Mutational analysis of an antibody Fv designed against the OCT domain of Obg

The target is the OCT domain of the GTPase Obg from Lactobacillus johnsonii. The modelled binding site spans helical segments, β-strands and neighboring loops.

Target sequence: YKKPEDEGFKVERTGEHSFVVTGNKLERLVQRTNLDHTDGIMLLARKLKRLGVDEALRENGAVTGDDVSIADFTFEFVD

Starting Fv: VH: QVQLQESGPGLVKPSQTLSLTCSFSGFSLTGRNLGVGWIRQPSGKGLEWLAYIYSSGNTYYNPSLKSRLTISKDTSKNQVSLKITSVTAADTAVYFCARVLHRVAHYWGQGTLVTVSS VL: DIQMTQSTSSLSASVGDRVTITCRASQRLSNDLAWYQQKPGKAVKLLIYYVSILRSGVPSRFSGSGSGTDYTLTISSLQQEDFATYFCQQTEDYPLTFGQGTKLEIK

Modelled complex:
């Protein structure tokens, strides 16, 4: 699954229970977010949902508990 | 599959240094919110957080053990080590290592018993 | 430092019971509260994090709630495999701290 080029992202399975999401805009978003605090993590999660990342992961076969990485940030997918 | 396995000496004499190794598989320490840490449980007692090390190299220690703790990682071996200097009987416990996502221990090893006894 | 108190150290219940385990923090938390299950001979299992988010593979009979200083873990219909010791943990500030544990035993 891929969004439009310069503003899009793509989801790739990297293992039985792991995925990577790549895209310039998403990776910059992760880099700008203060991920040392729960508030920053929750804000990022809302932004990713709004951008369609959760739906794309689901469409690529992600299930609750799978590891997802964007840039240098890792989280568990929750459906 | 994420797996973690503790290894340690079993028996340590007072005043010696306790060395523990966590060997893990099914993941790499590559996300900055991803770490490995140590928690212990004295016999019949609760859980006590000891130390976390994150992929960035950032370390966090329980100040109740003061400067007796050192946590380190060897990414080429998928290992994290903990040292506790100057041990006493109060350090007798089951020691667990765990995979950590933003301070929460998501996966735990089975634990290894360490007894401090003269 | 934030201290976590589980005032009940042991609780007896029967299969099918609704069970509530409580946890109190010495100061307010901002949703940084986790629950763990421990059985002899098995790895400790994360049940719930951020107060109410169920970890993957945790049965829906488990739920978490609370805010401020008071938090609860609820098992809506107790099963044989749920007899264990339960710990809360605050992940708000270092040093990270656990409650003393509540052992859930067969009545």

Every structure and every effect on binding described here is computed by prediction, not measured. Antibody residues are marked VH or VL, and unmarked residues belong to the target. Numbering runs sequentially along each chain, not by an antibody scheme. Each variant is made from, and compared with, the working design, meaning the best design so far. Initially this is the starting Fv, which the calculation cannot place reliably on the target.

(1) VH Val36Ile with VH Leu101Met ranks better and becomes the working design. A defined complex now emerges, in which VH Met101 of CDR-H3 lies against the strand residues Phe75 and Glu76, while VH Ile36 of CDR-H1 makes no persistent contact. The flexible, unbranched methionine may fit the strand surface well, and the isoleucine could act through packing within the antibody, but their contributions cannot be separated.

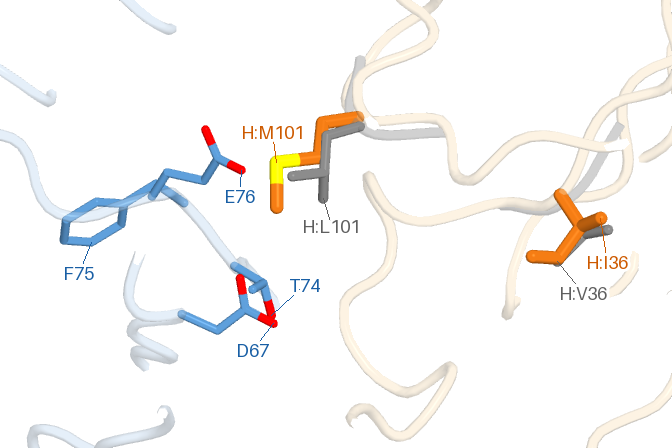
VH Leu101Met and VH Val36Ile with target Asp67, Thr74, Phe75 and Glu76; in close-ups, old side chains are gray, new ones orange and target residues blue. These views use one predicted model apiece and draw its polar contacts as dashes; the description keeps to bonds found in a majority of the models.

(2) VH His106Asp with VL Arg55His ranks far worse and is discarded. In the working design, VH His106 of CDR-H3 hydrogen-bonds to Glu76, and VL Arg55 of CDR-L2 forms a salt bridge with the same carboxylate. The variant has no reliable binding mode. Removing a positive partner of Glu76 while placing a negative charge beside it plausibly turns attraction into repulsion.

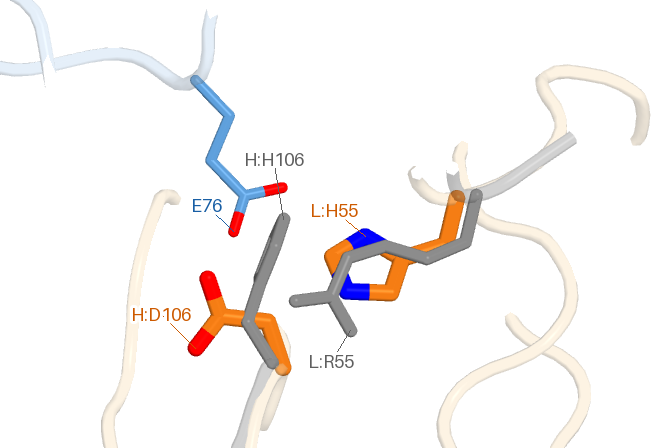
VL Arg55His and VH His106Asp near target Glu76, superimposed on the pose of the working design.

(3) VH His102Asn with VL Glu92Tyr is favored by the calculation, and both mutations are carried forward. In CDR-H3, VH His102 rests against Asp36, His37 and Ile41, of which the smaller asparagine retains only Ile41. In CDR-L3, VL Glu92 has no lasting contact, whereas the tyrosine meets His37. Elsewhere, VL Asn31 gains packing and a backbone hydrogen bond with Thr38, VH Arg32 leaves Leu35 and bonds to the Val30 backbone, and VL Tyr50 loses Met42. The light chain's closer engagement of His37 and Thr38 may underlie the gain, although neither mutation is tested alone.

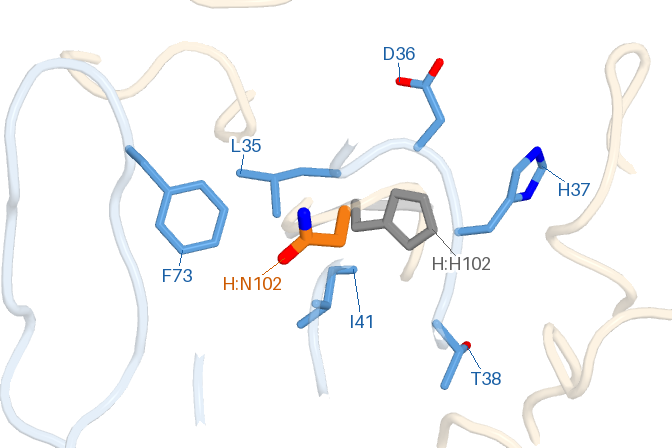
VH His102Asn with target Leu35 to Thr38, Ile41 and Phe73.

(4) VH Leu34Val with VH Met101Leu ranks about the same and is not adopted. VH Val34 of CDR-H1 touches Thr74, where its predecessor makes no stable contact. VH Leu101 keeps Glu76 but loses Phe75. VH Asn102 gains contact with Phe73 and a hydrogen bond to the Leu35 backbone, while VH Arg32 releases Val30. These gains and losses may cancel.

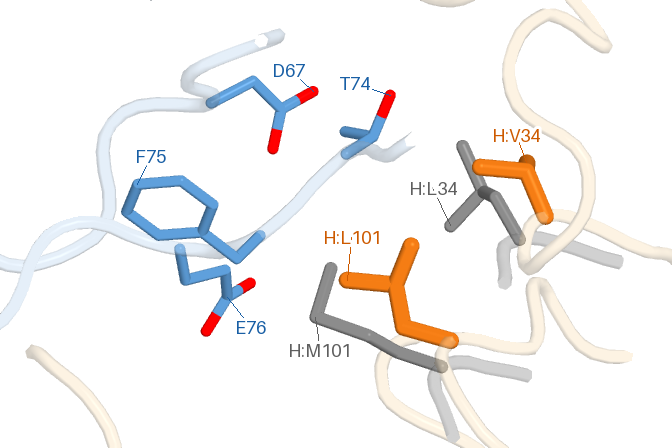
VH Met101Leu and VH Leu34Val with target Asp67 and Thr74 to Glu76.

(5) Pairing VH Leu34Val with VH Met101Phe leaves the ranking essentially unchanged, so the working design stands. The phenylalanine covers Thr74 as well as Phe75 and Glu76, and VH Val34 again meets Thr74. VH Asn102 reaches Phe73 and VH His106 bonds to Glu76, but VH Arg32 loses its bond to Val30. VH position 101 thus appears to accept several large hydrophobic side chains, at least alongside VH Val34.

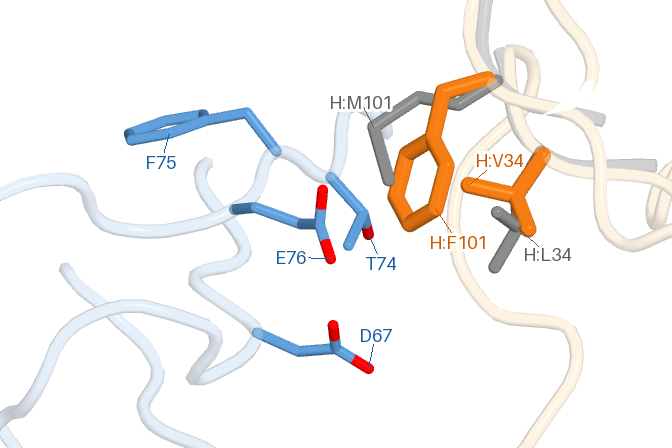
VH Met101Phe and VH Leu34Val with target Asp67 and Thr74 to Glu76.

(6) VH Arg99Asn with VL Tyr50Thr is disfavored and is dropped. VH Arg99 of CDR-H3 forms a salt bridge with Asp67, whereas the short, neutral asparagine has no regular target partner. VL Tyr50 of CDR-L2 lies across Thr38 and Ile41, but threonine reaches only Thr38. The backbone hydrogen bond from VL Asn31 to Thr38 also disappears. The lost charge pair, the reduced coverage of the helix, or both could explain the decline.

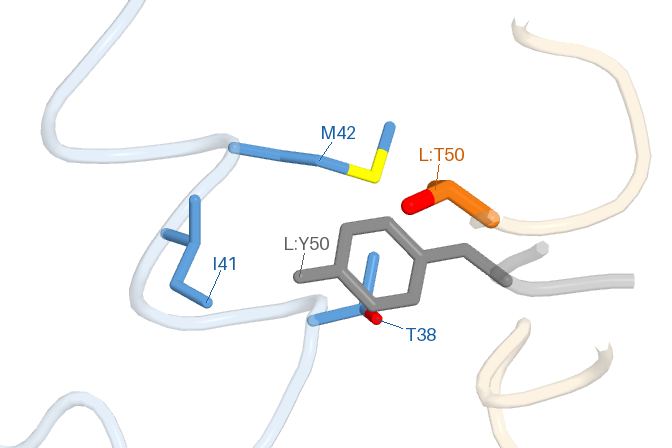
VL Tyr50Thr with target Thr38, Ile41 and Met42.

(7) VL Asp32Ser with VL Tyr92Phe ranks roughly level with the working design and is not retained. VL Asp32 of CDR-L1 sits against His37 and hydrogen-bonds to it and to the side chain and backbone of Thr38. Serine preserves only the bond to the Thr38 side chain, and VL Phe92 no longer holds His37. VL Asn31 loses Thr38 and VH Arg32 loses Val30, while VL Tyr50 regains Met42. The contacts do not explain why so much loss is tolerated.

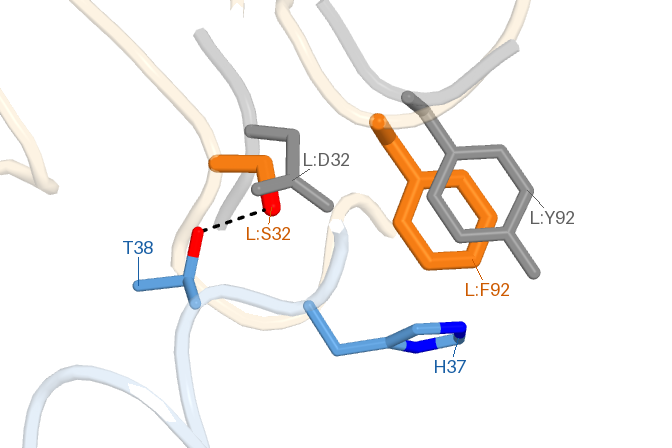
VL Asp32Ser and VL Tyr92Phe with target His37 and Thr38.

(8) VH Arg103His with VL Asn31Asp is strongly disfavored and is set aside. Beforehand, VH Arg103 of CDR-H3 only grazes Asp36 and His37, and VL Asn31 of CDR-L1 engages Thr38 by packing and through its backbone. Afterward, the Fv cannot be positioned with confidence. Both mutations shift its charge in the negative direction near Asp36 and Asp39, which suggests an electrostatic penalty.

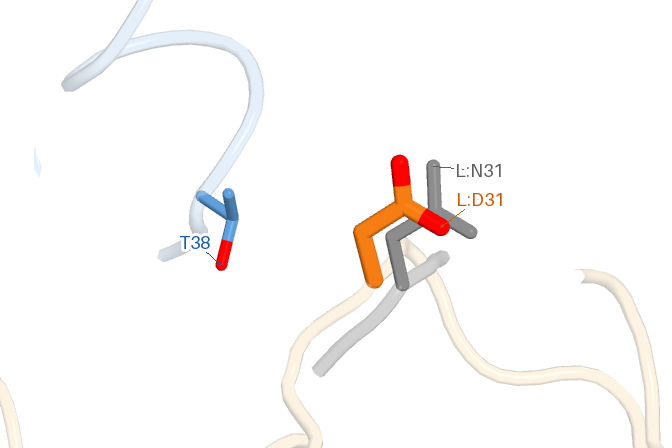
VL Asn31Asp with target Thr38.

(9) Combining VH Arg99Gln with VH Met101Gly gives a variant that ranks far worse and is rejected. The original residues supply the salt bridge to Asp67 and the packing against Phe75 and Glu76, and without them no dependable complex is predicted. Glutamine lacks the charge, and glycine both removes the side chain and loosens the backbone, so CDR-H3 probably loses its hold on the strands.

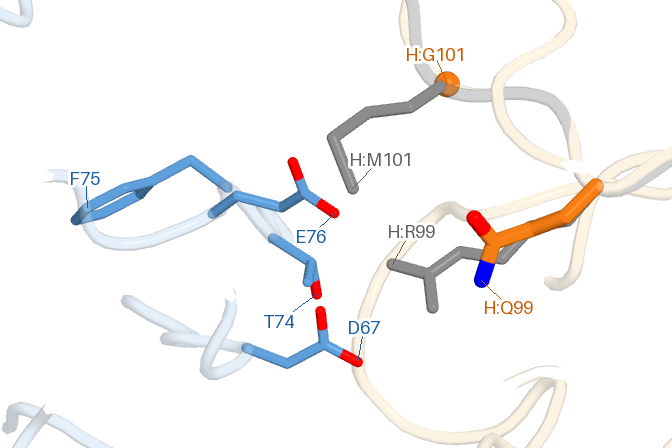
VH Met101Gly and VH Arg99Gln, superimposed on the pose of the working design, with target Asp67 and Thr74 to Glu76.

(10) VH Leu34Val with VH His106Arg ranks better and becomes the working design. VH His106 at this stage only brushes Glu76, whereas the longer, positively charged arginine forms a salt bridge with it. VH Val34 gains Thr74, and VH Arg32 loses its bond to Val30. Because the valine also occurs in the neutral variants 4 and 5, the arginine is a plausible contributor, but those variants alter VH position 101 too and do not isolate it.

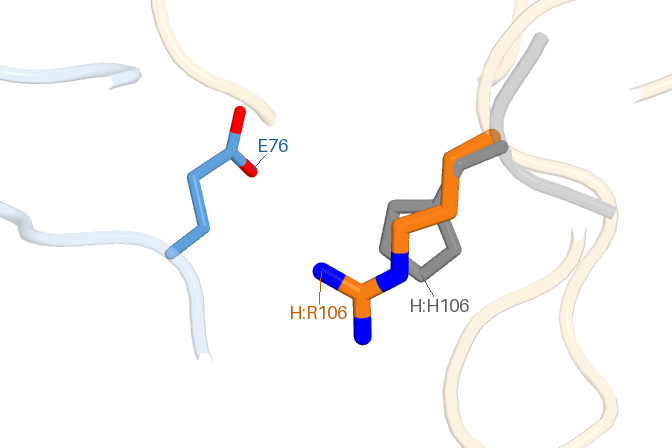
VH His106Arg with target Glu76.

(11) The single mutation VL Leu33Phe is favored by the calculation and is kept. Neither leucine nor phenylalanine at this CDR-L1 position contacts the target consistently, so the contacts offer no explanation. The larger ring might support the loop that presents VL Asn31 and VL Asp32.

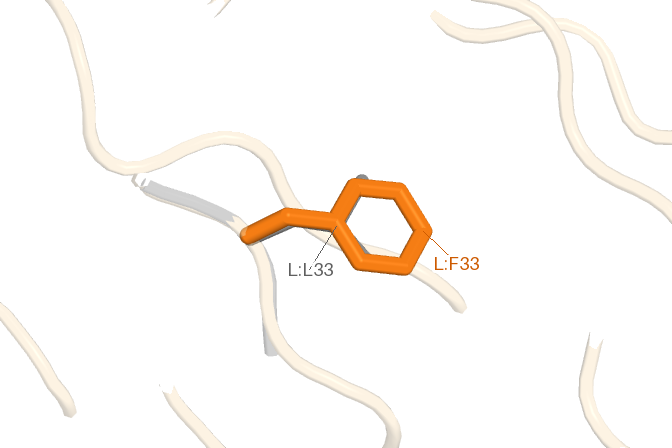
VL Leu33Phe, with no target residue close enough to be drawn.

(12) VH Asn33Ile ranks far worse, and the asparagine stays. In CDR-H1, VH Asn33 lies against Phe73 and hydrogen-bonds to the backbone of Thr74. Isoleucine keeps Phe73 and adds Leu35, but its side chain cannot form that bond. New bonds from VH Arg32 to the Val30 backbone and from VL Ser30 to Asp39 do not compensate. The strand backbone appears to need a polar partner here more than added hydrophobic surface.

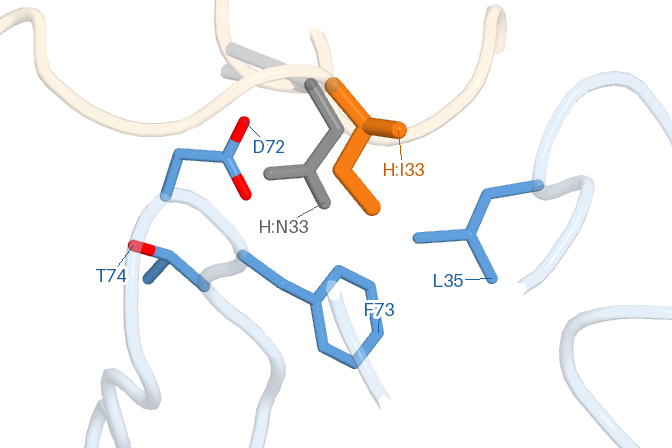
VH Asn33Ile with target Leu35, Asp72, Phe73 and Thr74.

(13) With VH Gly31Gln the design ranks worse, and the mutation is not kept. This CDR-H1 glycine just skims Asp72, Phe73 and Thr74. Glutamine presses against Asp72 and Thr74 and bonds to the Ala71 backbone. However, VH Thr30 and VH Val34 lose Thr74, and VH Tyr107 loses its hydrogen bond to Glu76, while VL Tyr49 gains a bond to Glu76 and VL Ser56 to the Thr64 backbone. The added bulk probably shifts how the Fv sits on the strand.

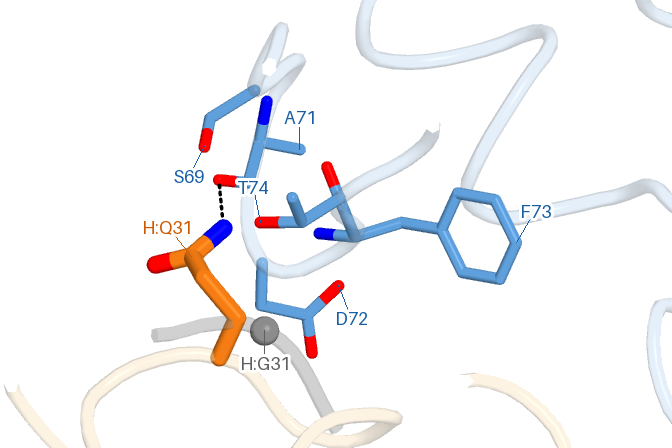
VH Gly31Gln with target Ser69 and Ala71 to Thr74.

(14) VH Gly57Asp is neither favored nor disfavored, and the working design is unchanged. This CDR-H2 position has no sustained target contact before or after, which presumably explains why a negative charge is tolerated here.

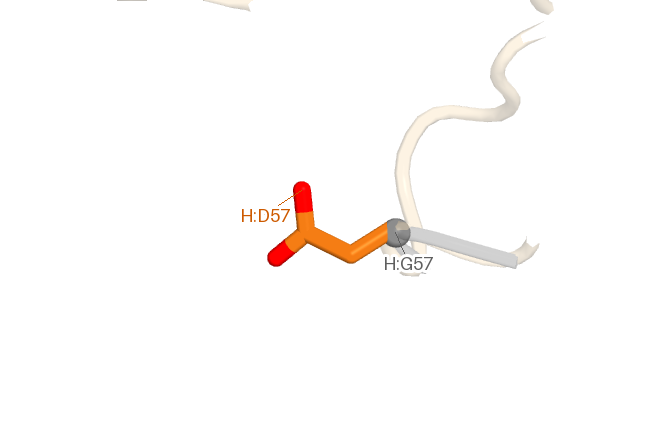
VH Gly57Asp, with no target residue near enough to be shown.

(15) VH Asn102His with VL Tyr92Arg ranks worse and is discarded. VH Asn102 contacts Ile41 and Phe73; histidine keeps Ile41, exchanges Phe73 for Asp36 and His37, and bonds to the backbones of Leu35 and Asp36. VL Arg92 scarcely reaches His37, against which the tyrosine rests. VL Asp32 also loses His37 and VL Asn31 its backbone bond to Thr38, although VL Ser30 and VL Asn31 now bond to Asp39 and the latter meets Met42. The new contacts apparently fail to offset the light chain's looser fit around His37.

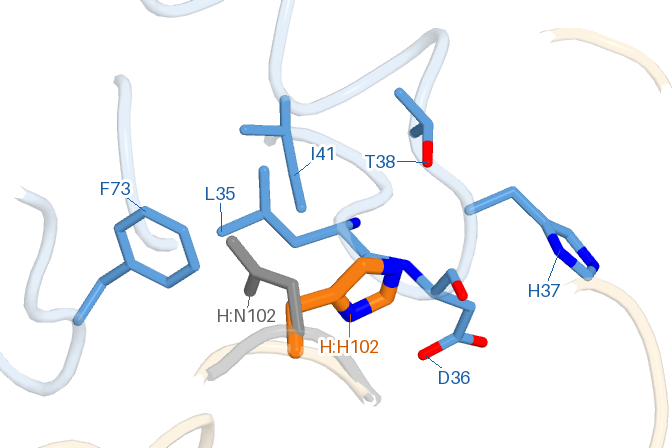
VH Asn102His with target Leu35 to Thr38, Ile41 and Phe73.

(16) VH Arg106Gly with VL Asp32Ser is disfavored by the calculation and is not adopted. In the current working design VH Arg106 only lightly touches Glu76; glycine gives up that contact, and VH Met101 loses Glu76 as well. VL Ser32 again keeps only the bond to the Thr38 side chain, while VL Tyr92 loses His37 and VL Asn31 its backbone bond to Thr38. Tolerance of the serine in variant 7 points toward the glycine as the cause, though the backgrounds differ.

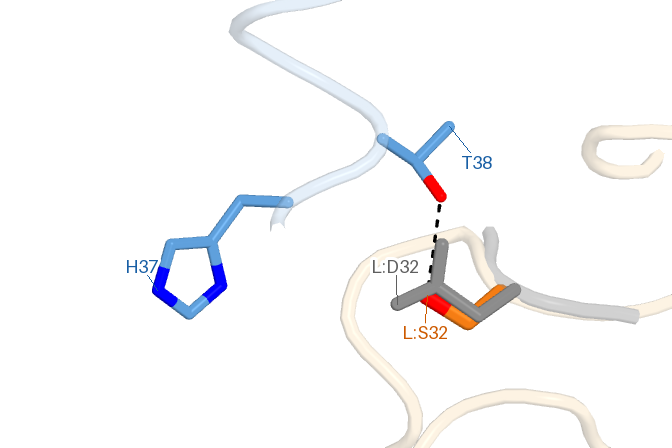
VL Asp32Ser with target His37 and Thr38.

The best design overall is variant 11. It carries VH Leu34Val, VH Val36Ile, VH Leu101Met, VH His102Asn, VH His106Arg, VL Leu33Phe and VL Glu92Tyr. It ranks far better than the starting Fv, and its predicted interface is moderately confident.

Final Fv: VH: QVQLQESGPGLVKPSQTLSLTCSFSGFSLTGRNVGIGWIRQPSGKGLEWLAYIYSSGNTYYNPSLKSRLTISKDTSKNQVSLKITSVTAADTAVYFCARVMNRVARYWGQGTLVTVSS VL: DIQMTQSTSSLSASVGDRVTITCRASQRLSNDFAWYQQKPGKAVKLLIYYVSILRSGVPSRFSGSGSGTDYTLTISSLQQEDFATYFCQQTYDYPLTFGQGTKLEIK

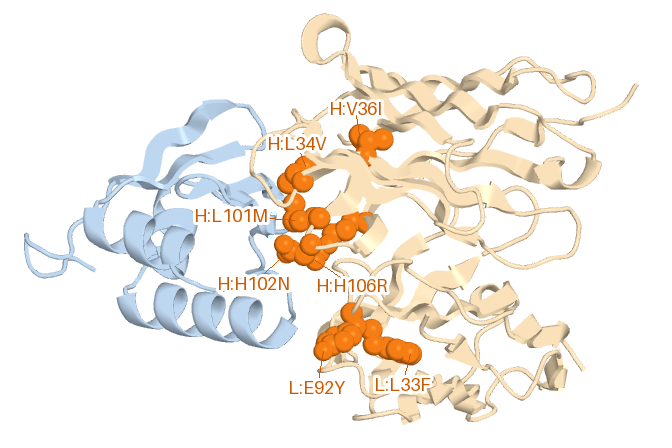
The final complex, with the target pale blue, the Fv pale orange and side chains that differ from the start as orange spheres.

Along the target's strands, the predictions favor a close fit from CDR-H1. The clearest preferences, each from a single mutation, are asparagine over isoleucine at VH 33, where it bonds to the Thr74 backbone, and glycine over glutamine at VH 31. VH Val34 and the backbone of VH Thr30 also meet Thr74. In CDR-H3, VH 101 suits a large hydrophobic residue over Thr74 to Glu76, whether methionine, leucine or phenylalanine. Positive side chains complement the surrounding carboxylates: VH Arg32 pairs with Asp72, VH Arg99 with Asp67 and VL Arg55 with Glu76, which also bonds to VH Tyr107 and has VH Arg106 nearby.

On the helical side, the favored arrangement places VL Tyr50 across Thr38, Ile41 and Met42, VL Tyr92 against His37, and the compact VH Asn102 against Ile41 and Phe73. VL Asn31 and VL Asp32 provide hydrogen bonds around Thr38, and phenylalanine is preferred at VL 33 despite lacking a steady contact. Mostly on the evidence of paired mutations, the predictions argue against introducing acidic residues near the target's carboxylates, removing the arginines that face them, or cutting back the large side chains at VH 101 and VL 50.